Sequence replacements in a 65-residue minibinder against a DUF86 domain-containing protein

The target is a DUF86 domain-containing protein from unclassified Betaproteobacteria, and its sequence is: MVDRDVVLRKSEAIEHHTSRLRDKMPVQAAALEANESLLNDVCFDLLQAVQACIDLAVHACTHEALGVPSSPSTAFALLANHGVIEAPLADRLSRAAGLRNIIVHRYTDLAASKLADAINAGLTDLDDFAAALRARAGTRHAQ
The starting minibinder is: SFHALLNLIKRFLKRHGGKPSEAEMDEKTKKLAEKFGMSEENVRFLIQDVKNHPEFYEDDAEEDQ

Folding the sequences together gives this model.
Amino acid sequence: MVDRDVVLRKSEAIEHHTSRLRDKMPVQAAALEANESLLNDVCFDLLQAVQACIDLAVHACTHEALGVPSSPSTAFALLANHGVIEAPLADRLSRAAGLRNIIVHRYTDLAASKLADAINAGLTDLDDFAAALRARAGTRHAQ
Amino acid sequence: SFHALLNLIKRFLKRHGGKPSEAEMDEKTKKLAEKFGMSEENVRFLIQDVKNHPEFYEDDAEEDQ
């Protein structure tokens, strides 16, 4: 079973960073290209929110014996295959993990428009994931 | 750029064997925060994240296409 303290701590981290990103919305691609401080802050908060989602997904897979994920995408897919989250959400979270990899490893491929779109349209998916895992870790027992 | 920040953090950690003192952390955090327009809290968090989870920042770097 998932560790309640880990789920709460990771969920709080997700929501902290998505809240900081929401305070900057709407984010324009041109603003990211013109303002290095804004670009760095956005990259930081998105990286941290997505990484916390990945950590939480891996934790859930491990502690609920759903399989050993070899990648973030595999972790989200395992959760969807076991009904923890819906498959469309898992697909969008996998895309978010891909964007996080671009930020960290392939920064020259990072398109400001894709980053802006992820922030302006994608933050709800991260919060929904945190809520789903929090609900699973709650004191309510599946009957 | 954010990538430049990550590279400077990786070099800092390598120079200190992954175990910089608190004074070294404080000094580096302040310099990087000023240079990249980020808060000291966020930079310190990022340094710790790279230190504690190098596999997310270093593993298979040439694999990313």
């Amino acid at each position: 079973m998932v560790d309640r303290d880990v789920v709460l701590r990771k969920s709080e981290a997700i929501e902290h960073h998505t809240s900081r990103l929401r305070d900057k919305m709407p984010v324009q691609a041109a603003a990211l290209e013109a303002n290095e401080s804004l670009l760095n802050d956005v990259c930081f908060d998105l990286l941290q929110a997505v990484q916390a989602c990945i950590d939480l997904a891996v934790h859930a897979c491990t502690h609920e014996a759903l399989g050993v994920p070899s990648s973030p995408s595999t972790a989200f897919a395992l959760l969807a295959n076991h009904g923890v989250i819906e498959a469309p959400l898992a697909d969008r979270l996998s895309r978010a993990a891909g964007l996080r990899n671009i930020i960290v490893h392939r920064y020259t491929d990072l398109a400001a428009s894709k980053l802006a779109d992820a922030i302006n349209a994608g933050l709800t998916d991260l919060d929904d994931f945190a809520a789903a895992l929090r609900a699973r870790a709650g004191t309510r027992h599946a009957q | 750029s954010f990538h430049a920040l990550l590279n400077l953090i990786k070099r800092f950690l390598k120079r200190h064997g992954g175990k910089p003192s608190e004074a070294e952390m404080d000094e580096k955090t302040k310099k990087l925060a000023e240079k990249f327009g980020m808060s000291e809290e966020n930079v310190r968090f990022l340094i710790q994240d790279v230190k504690n989870h190098p596999e997310f920042y270093e593993d298979d770097a040439e694999e990313d296409q």
Every structure and every binding outcome below is computed, not measured, and any of them could be wrong.

Round 1. Against the starting design, the combined replacement F56E + D59S + A61D + E62D likely loses on binding, and by a wide margin; the starting design remains the current lead. All four positions lie in the binder's C-terminal loop. In the lead, binder F56 rests against the target's Q51 while its backbone hydrogen-bonds to R100 and H105. D59 makes only slight contact with H105, and A61 and E62 touch nothing steadily. With the replacements, no reliable placement is predicted for any of the four. An acidic E56 near the target's basic R100 looks reasonable on charge, so the contacts do not explain the drop.

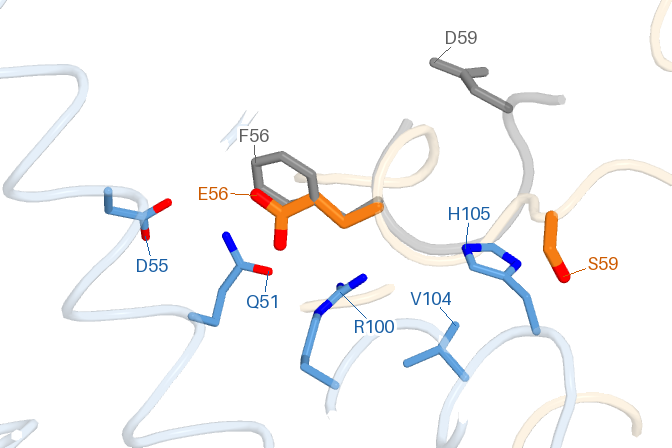
F56E and D59S modelled onto the earlier design's pose, near target residues Q51, D55, R100, V104 and H105, with old side chains gray, new ones orange and target residues blue. Dashes in these pictures mark polar contacts in a single prediction; the discussion ignores those that don't recur across predictions.

Round 2. Following S1D, predicted binding to the target is sharply reduced, and the lead does not change. S1 is the binder's first residue, in a loop. Its backbone hydrogen-bonds to the target's E36, and it also lies against the target's Y107. Once it becomes aspartate, the model no longer places it dependably. A likely reason is charge: the replacement brings a negative side chain close to E36, which is itself negative.

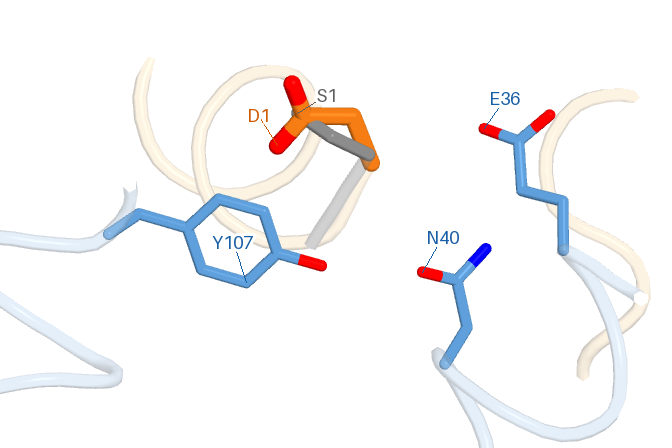
S1D modelled onto the earlier design's pose, with target residues E36, N40 and Y107.

Round 3. It is M38F whose consequences for binding are reported here: predicted binding worsens markedly, and the lead is kept. M38 sits in the loop between the binder's second and third helices, where its side chain lies against the target's N40 and F44. The phenylalanine variant has no trustworthy predicted placement. Both side chains are nonpolar, so lost greasiness is not the issue; the bulkier, more rigid ring may simply fit this spot less well than flexible methionine.

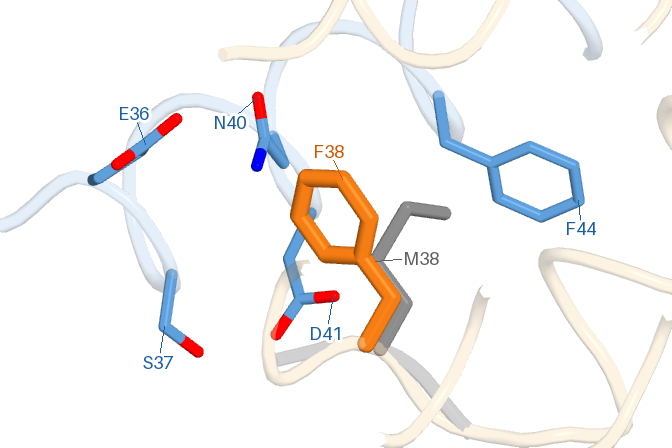
M38F modelled onto the earlier design's pose, with target residues E36, S37, N40, D41 and F44.

Round 4. Against the current lead, H3Q likely wins on binding, and the H3Q design becomes the new lead. Position 3 is in the binder's first helix, beside the target's Y107. Histidine touches that tyrosine, and glutamine does the same, so the direct contact is kept. Elsewhere, the backbone of binder E58 gains a hydrogen bond to the target's H105. That additional bond may contribute to the gain, but it forms far along the chain from the replacement, and the contacts at position 3 itself do not account for the result.

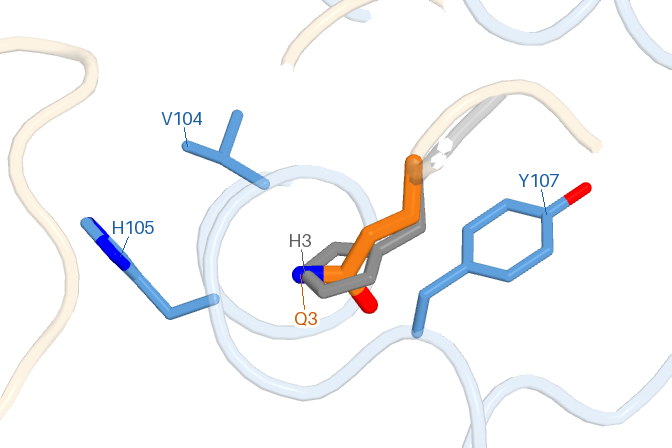
H3Q with target residues V104, H105 and Y107.

Round 5. Following M38T, predicted binding to the target is greatly reduced, and the H3Q design stays in the lead. The methionine in the loop before helix 3 again starts out against the target's N40 and F44. Threonine is shorter and more polar, and no dependable placement is predicted for it. The likely cost is nonpolar contact with F44, which the smaller side chain is poorly equipped to replace.

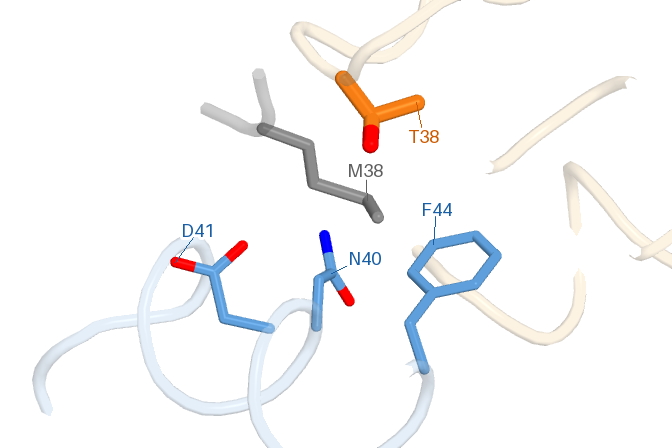
M38T with target residues N40, D41 and F44.

Round 6. It is K28E whose consequences for binding are reported here: predicted binding holds, with the two designs ranked about level, and the lead is not replaced. K28 belongs to the binder's second helix and has no steady contact with the target. Glutamate at the same position has none either. Reversing the charge therefore probably matters little because the side chain is not part of the modelled interface.

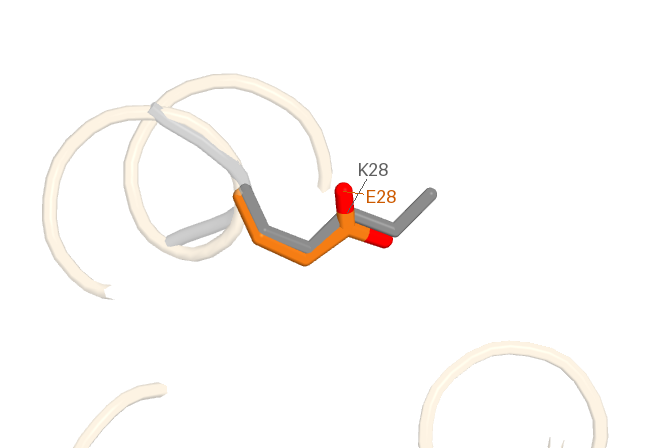
K28E, with no target residue close enough to be drawn.

Round 7. Against the current lead, F45E + D49T + F56Q likely wins on binding, and this triple replacement is carried forward. F45, in the third helix, lies against the target's F44 and Q48; E45 keeps both contacts and adds hydrogen bonds to the target's H17 and Q48. Nearby, D49 barely meets Q48, whereas T49 hydrogen-bonds to it and rests on it. In the C-terminal loop, F56 touches Q51, while Q56 hydrogen-bonds to Q51 and R100. Binder H53, unchanged, now reaches the target's Q51 and D55. Two contacts disappear: S1 against Y107, and the E58 backbone bond to H105. The new polar side chains probably suit the polar target residues around them, but the three replacements came together and their shares cannot be separated.

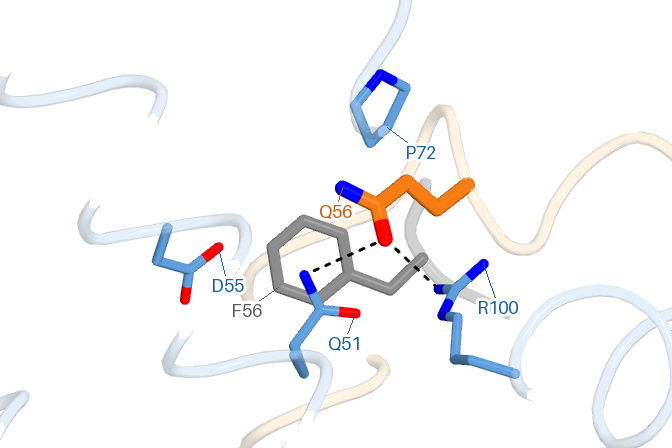
F56Q with target residues Q51, D55, P72 and R100.

Round 8. Following S1G + L6V + N42R + Y57M, predicted binding to the target is strongly reduced, and the triple-replacement design remains the lead. R42, in helix 3, still touches the target's F44 and forms salt bridges with D41 and D45, though it also sits near the like-charged R20. The other positions give up contacts: G1 loses the backbone hydrogen bond to E36, V6 scarcely reaches V104, and M57 no longer has tyrosine's hydrogen bond to R100. The binder's G37, M38 and E45 each lose a contact as well. The new salt bridges may not repay these losses, though no single replacement can be blamed.

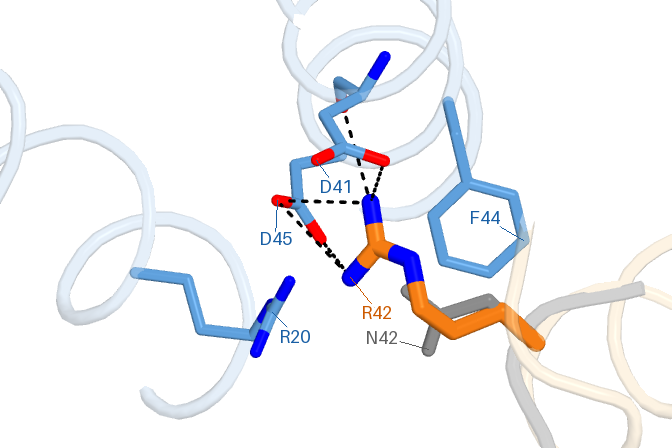
N42R with target residues R20, D41, F44 and D45.

Round 9. It is F2D + Q3F + L6F + Q56A whose consequences for binding are reported here: predicted binding worsens by a large margin, and the lead stands. F2, near the start of helix 1, is the binder's broadest nonpolar contact, lying against the target's N40, C43, F44, L47, I103 and Y107, with a backbone hydrogen bond to N40. D2 keeps only a faint touch on H105. F3 still meets Y107, and F6 contacts L47 as well as V104, while A56 loses the glutamine side chain's bonds to Q51 and R100. A charged, smaller aspartate is a plausible poor match for a largely nonpolar pocket, but the four changes are not separated here.

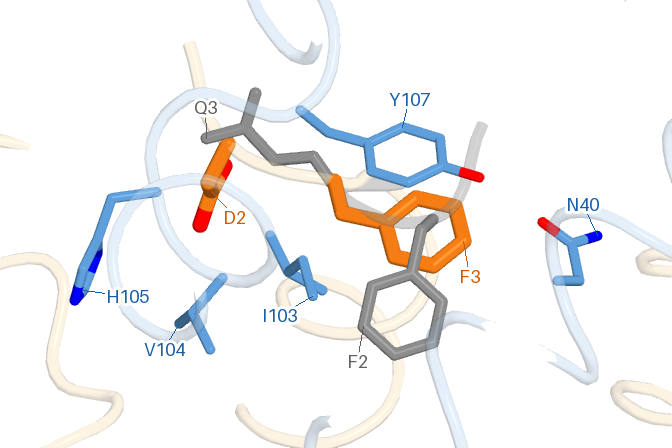
F2D and Q3F, with the old binder laid onto the new pose, and target residues N40, I103, V104, H105 and Y107.

Round 10. Against the current lead, F2L + L6F + L46V + H53P likely loses on binding, again heavily, so the lead is retained. In the lead, F2 fills the nonpolar site described above, L6 rests on the target's V104, L46 on F44, and H53 hydrogen-bonds to Q51 and D55. None of the four new residues is placed with any certainty. Proline cannot offer the side-chain hydrogen bonds that histidine makes, and leucine lacks an aromatic ring; either could contribute, but the combination does not show which matters.

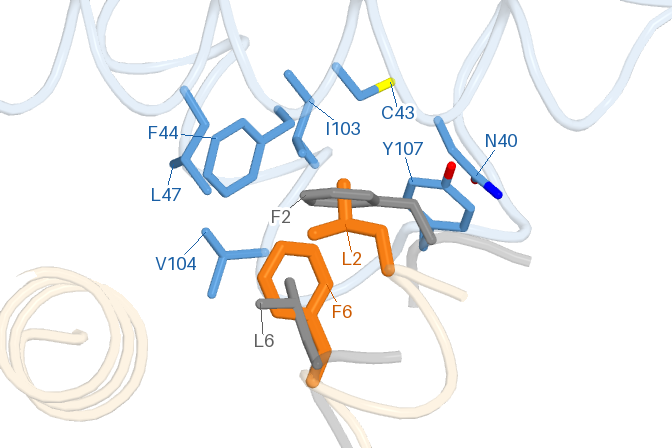
F2L and L6F with target residues N40, C43, F44, L47, I103, V104 and Y107.

Round 11. Following E45K + Q56E + Y57S, predicted binding to the target is much reduced, and the lead is unchanged. The lead's E45 hydrogen-bonds to the target's H17 and Q48, Q56 to Q51 and R100, and Y57 to R100 while also resting on V104. The model gives no secure position for any replacement. Serine is far smaller than tyrosine and lacks its ring, so reduced contact at position 57 is one plausible cause; the effects of the two charge changes remain unresolved.

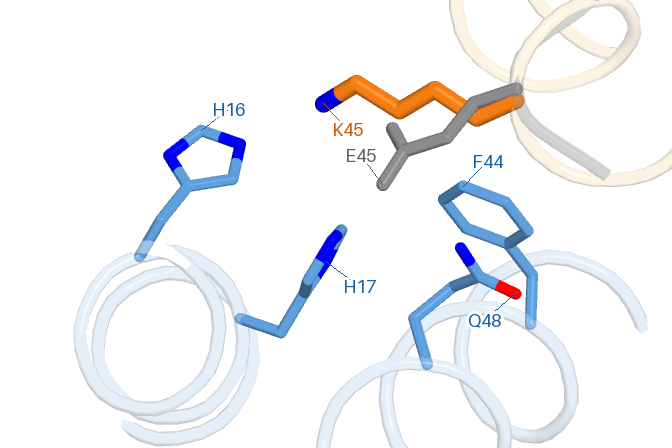
E45K modelled onto the earlier design's pose, with target residues H16, H17, F44 and Q48.

Round 12. It is Q3L + F36N + Q56H + Y57V whose consequences for binding are reported here: predicted binding worsens substantially, and the lead holds its place. L3 still touches the target's Y107. N36, at the end of helix 2, loses the backbone hydrogen bond to N40 that F36 makes. H56 lies against V104 but gives up the bonds to Q51, R100 and H105, and V57 has no steady contact. The loss of polar contacts in the C-terminal loop probably contributes, though the round cannot assign the result to one position.

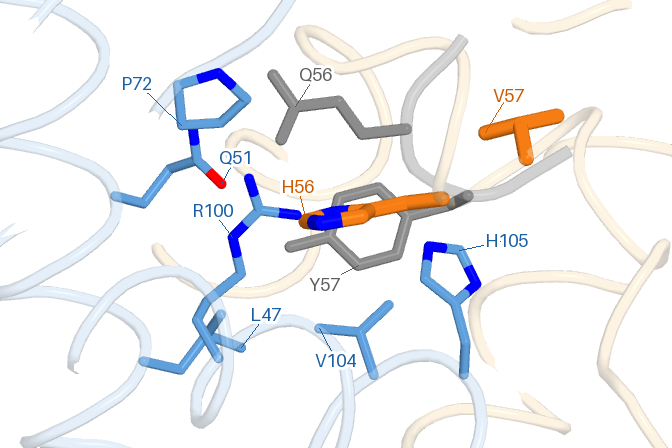
Q56H and Y57V with target residues L47, Q51, P72, R100, V104 and H105.

Round 13. Against the current lead, K14R + T29A + N52D + H53R likely wins on binding, and the design with these four replacements becomes the lead. Positions 14, 29 and 52 have no steady target contact before or after. At position 53, in the loop after helix 3, histidine hydrogen-bonds to the target's Q51 and D55; arginine stays against Q51 and forms a salt bridge with D55, despite lying near the like-charged K10. Q56 exchanges its side-chain bond to R100 for a backbone one. The opposite charges of R53 and D55 offer a plausible reason for the gain, but R53 was not tested alone.

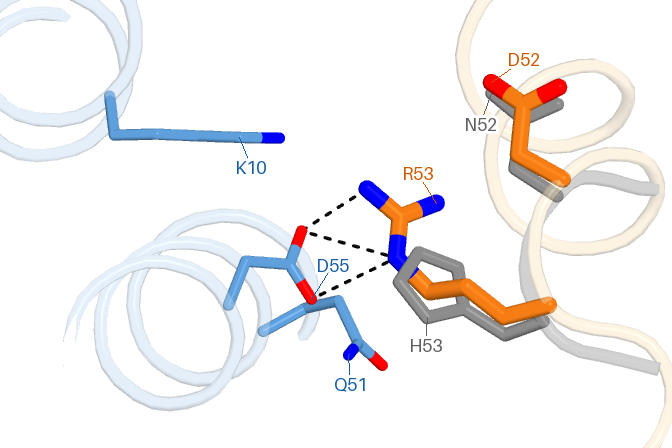
H53R and N52D with target residues K10, Q51 and D55.

Round 14. Following F2Q, predicted binding to the target is severely reduced, and the lead stays as it was. This round changes position 2 alone. Phenylalanine there touches the target's N40, C43, F44, L47, I103 and Y107, and its backbone bonds to N40. Glutamine is not given a reliable placement. Its polar side chain probably suits this mostly nonpolar site less well than an aromatic ring.

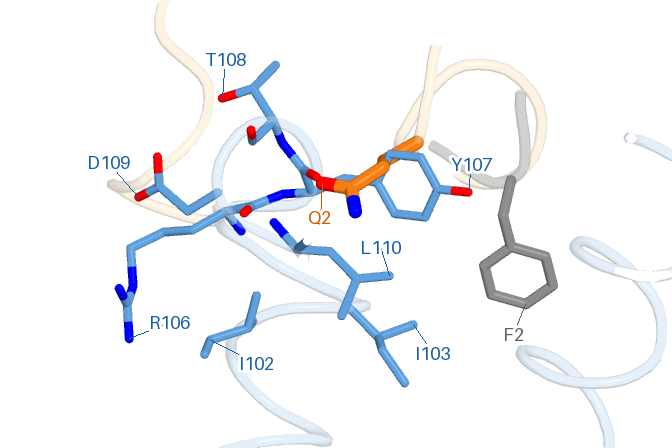
F2Q modelled onto the earlier design's pose, with target residues I102, I103, R106, Y107, T108, D109 and L110.

Round 15. It is N42M + L46K + Y57M whose consequences for binding are reported here: predicted binding worsens greatly, and the lead is not displaced. N42 and L46, both in helix 3, lie against the target's F44. Y57 touches L47, R100 and V104 and hydrogen-bonds to Q51 and R100. All three replacements lack a dependable predicted position. Methionine cannot supply the hydrogen bonds of tyrosine's hydroxyl, and lysine puts a charge where leucine meets an aromatic ring; either may contribute.

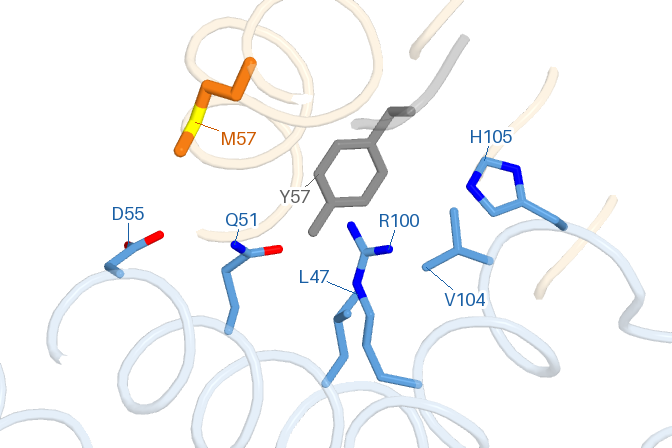
Y57M modelled onto the earlier design's pose, with target residues L47, Q51, D55, R100, V104 and H105.

Round 16. Against the current lead, F2T + F36D + G37N + L46H likely loses on binding by a wide margin, and the lead is kept. The binder also settles in a different predicted pose. T2 touches only the target's C43 and F44, a fraction of what F2 reaches. D36 keeps the backbone hydrogen bond to N40, N37 makes new contacts with E36 and N40, and H46 adds a hydrogen bond to D41 while still meeting F44. The new polar contacts probably do not offset the smaller nonpolar contact at position 2, although the altered pose clouds any single explanation.

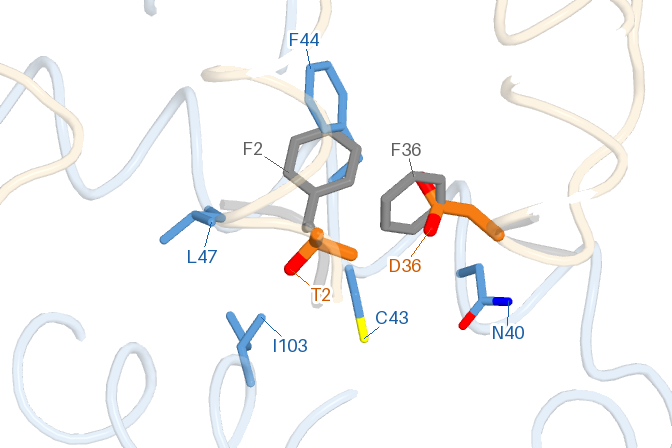
F2T and F36D, with the old binder laid onto the new pose, and target residues N40, C43, F44, L47 and I103.

Round 17. Following F36Y, predicted binding to the target is essentially unaltered, and the lead is not replaced. F36 ends helix 2 and meets the target through a backbone hydrogen bond to N40. Y36 makes the same bond. Because the recorded contact belongs to the backbone, the added hydroxyl probably has little to change.

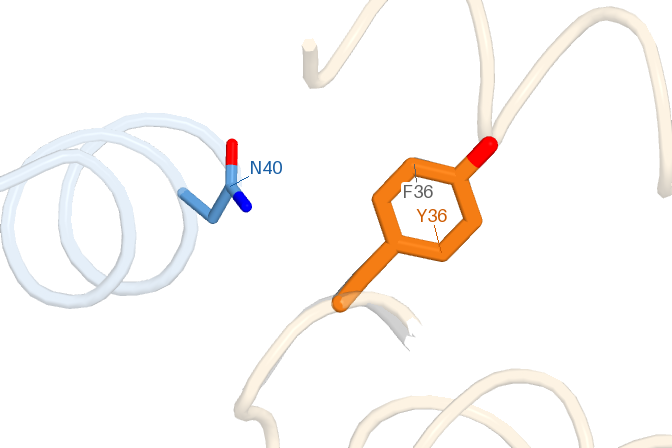
F36Y with target residue N40.

The best design overall is the round 13 lead, which carries H3Q, K14R, T29A, F45E, D49T, N52D, H53R and F56Q. It is predicted to bind far better than the starting design. Its sequence is: SFQALLNLIKRFLRRHGGKPSEAEMDEKAKKLAEKFGMSEENVRELIQTVKDRPEQYEDDAEEDQ

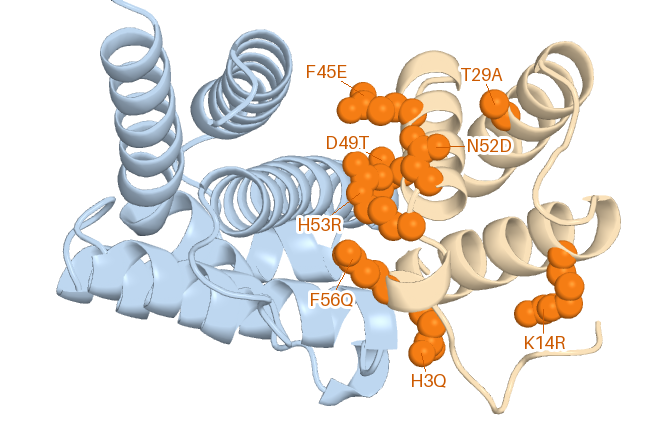
The whole final complex, with the target pale blue, the binder pale orange, and the side chains that differ from the start shown as orange spheres.

What this target wants from a binder, according to the predictions, is a nonpolar anchor at one end and well-matched polar contacts at the other. Binder position 2 favors phenylalanine against the target's C43, F44, L47, I103 and Y107: glutamine loses by itself, and aspartate, leucine and threonine lose within combinations. Position 38 favors methionine against N40 and F44, since both a bulkier ring and a shorter polar side chain lose when tested alone. At position 1, an added acid near E36 is best avoided.

Along helix 3 and the following loop, the predictions favor polar side chains that match their neighbors: glutamate at 45 for H17 and Q48, threonine at 49 for Q48, glutamine at 56 for Q51 and R100, and arginine at 53 for D55. These gains came in groups, so the value of each is provisional. Tyrosine at 57 looks worth keeping for its mix of ring contact and hydrogen bonding, as serine, valine and methionine all appear only in losing combinations. Leucine at 6 and 46 carries the same kind of tentative support. Position 3 accepts glutamine, position 36 tolerates tyrosine, and position 28, away from the interface, tolerates a reversed charge. A new salt bridge or hydrogen bond is not enough to recommend a design if the nonpolar anchor or the loop contacts are given up with it.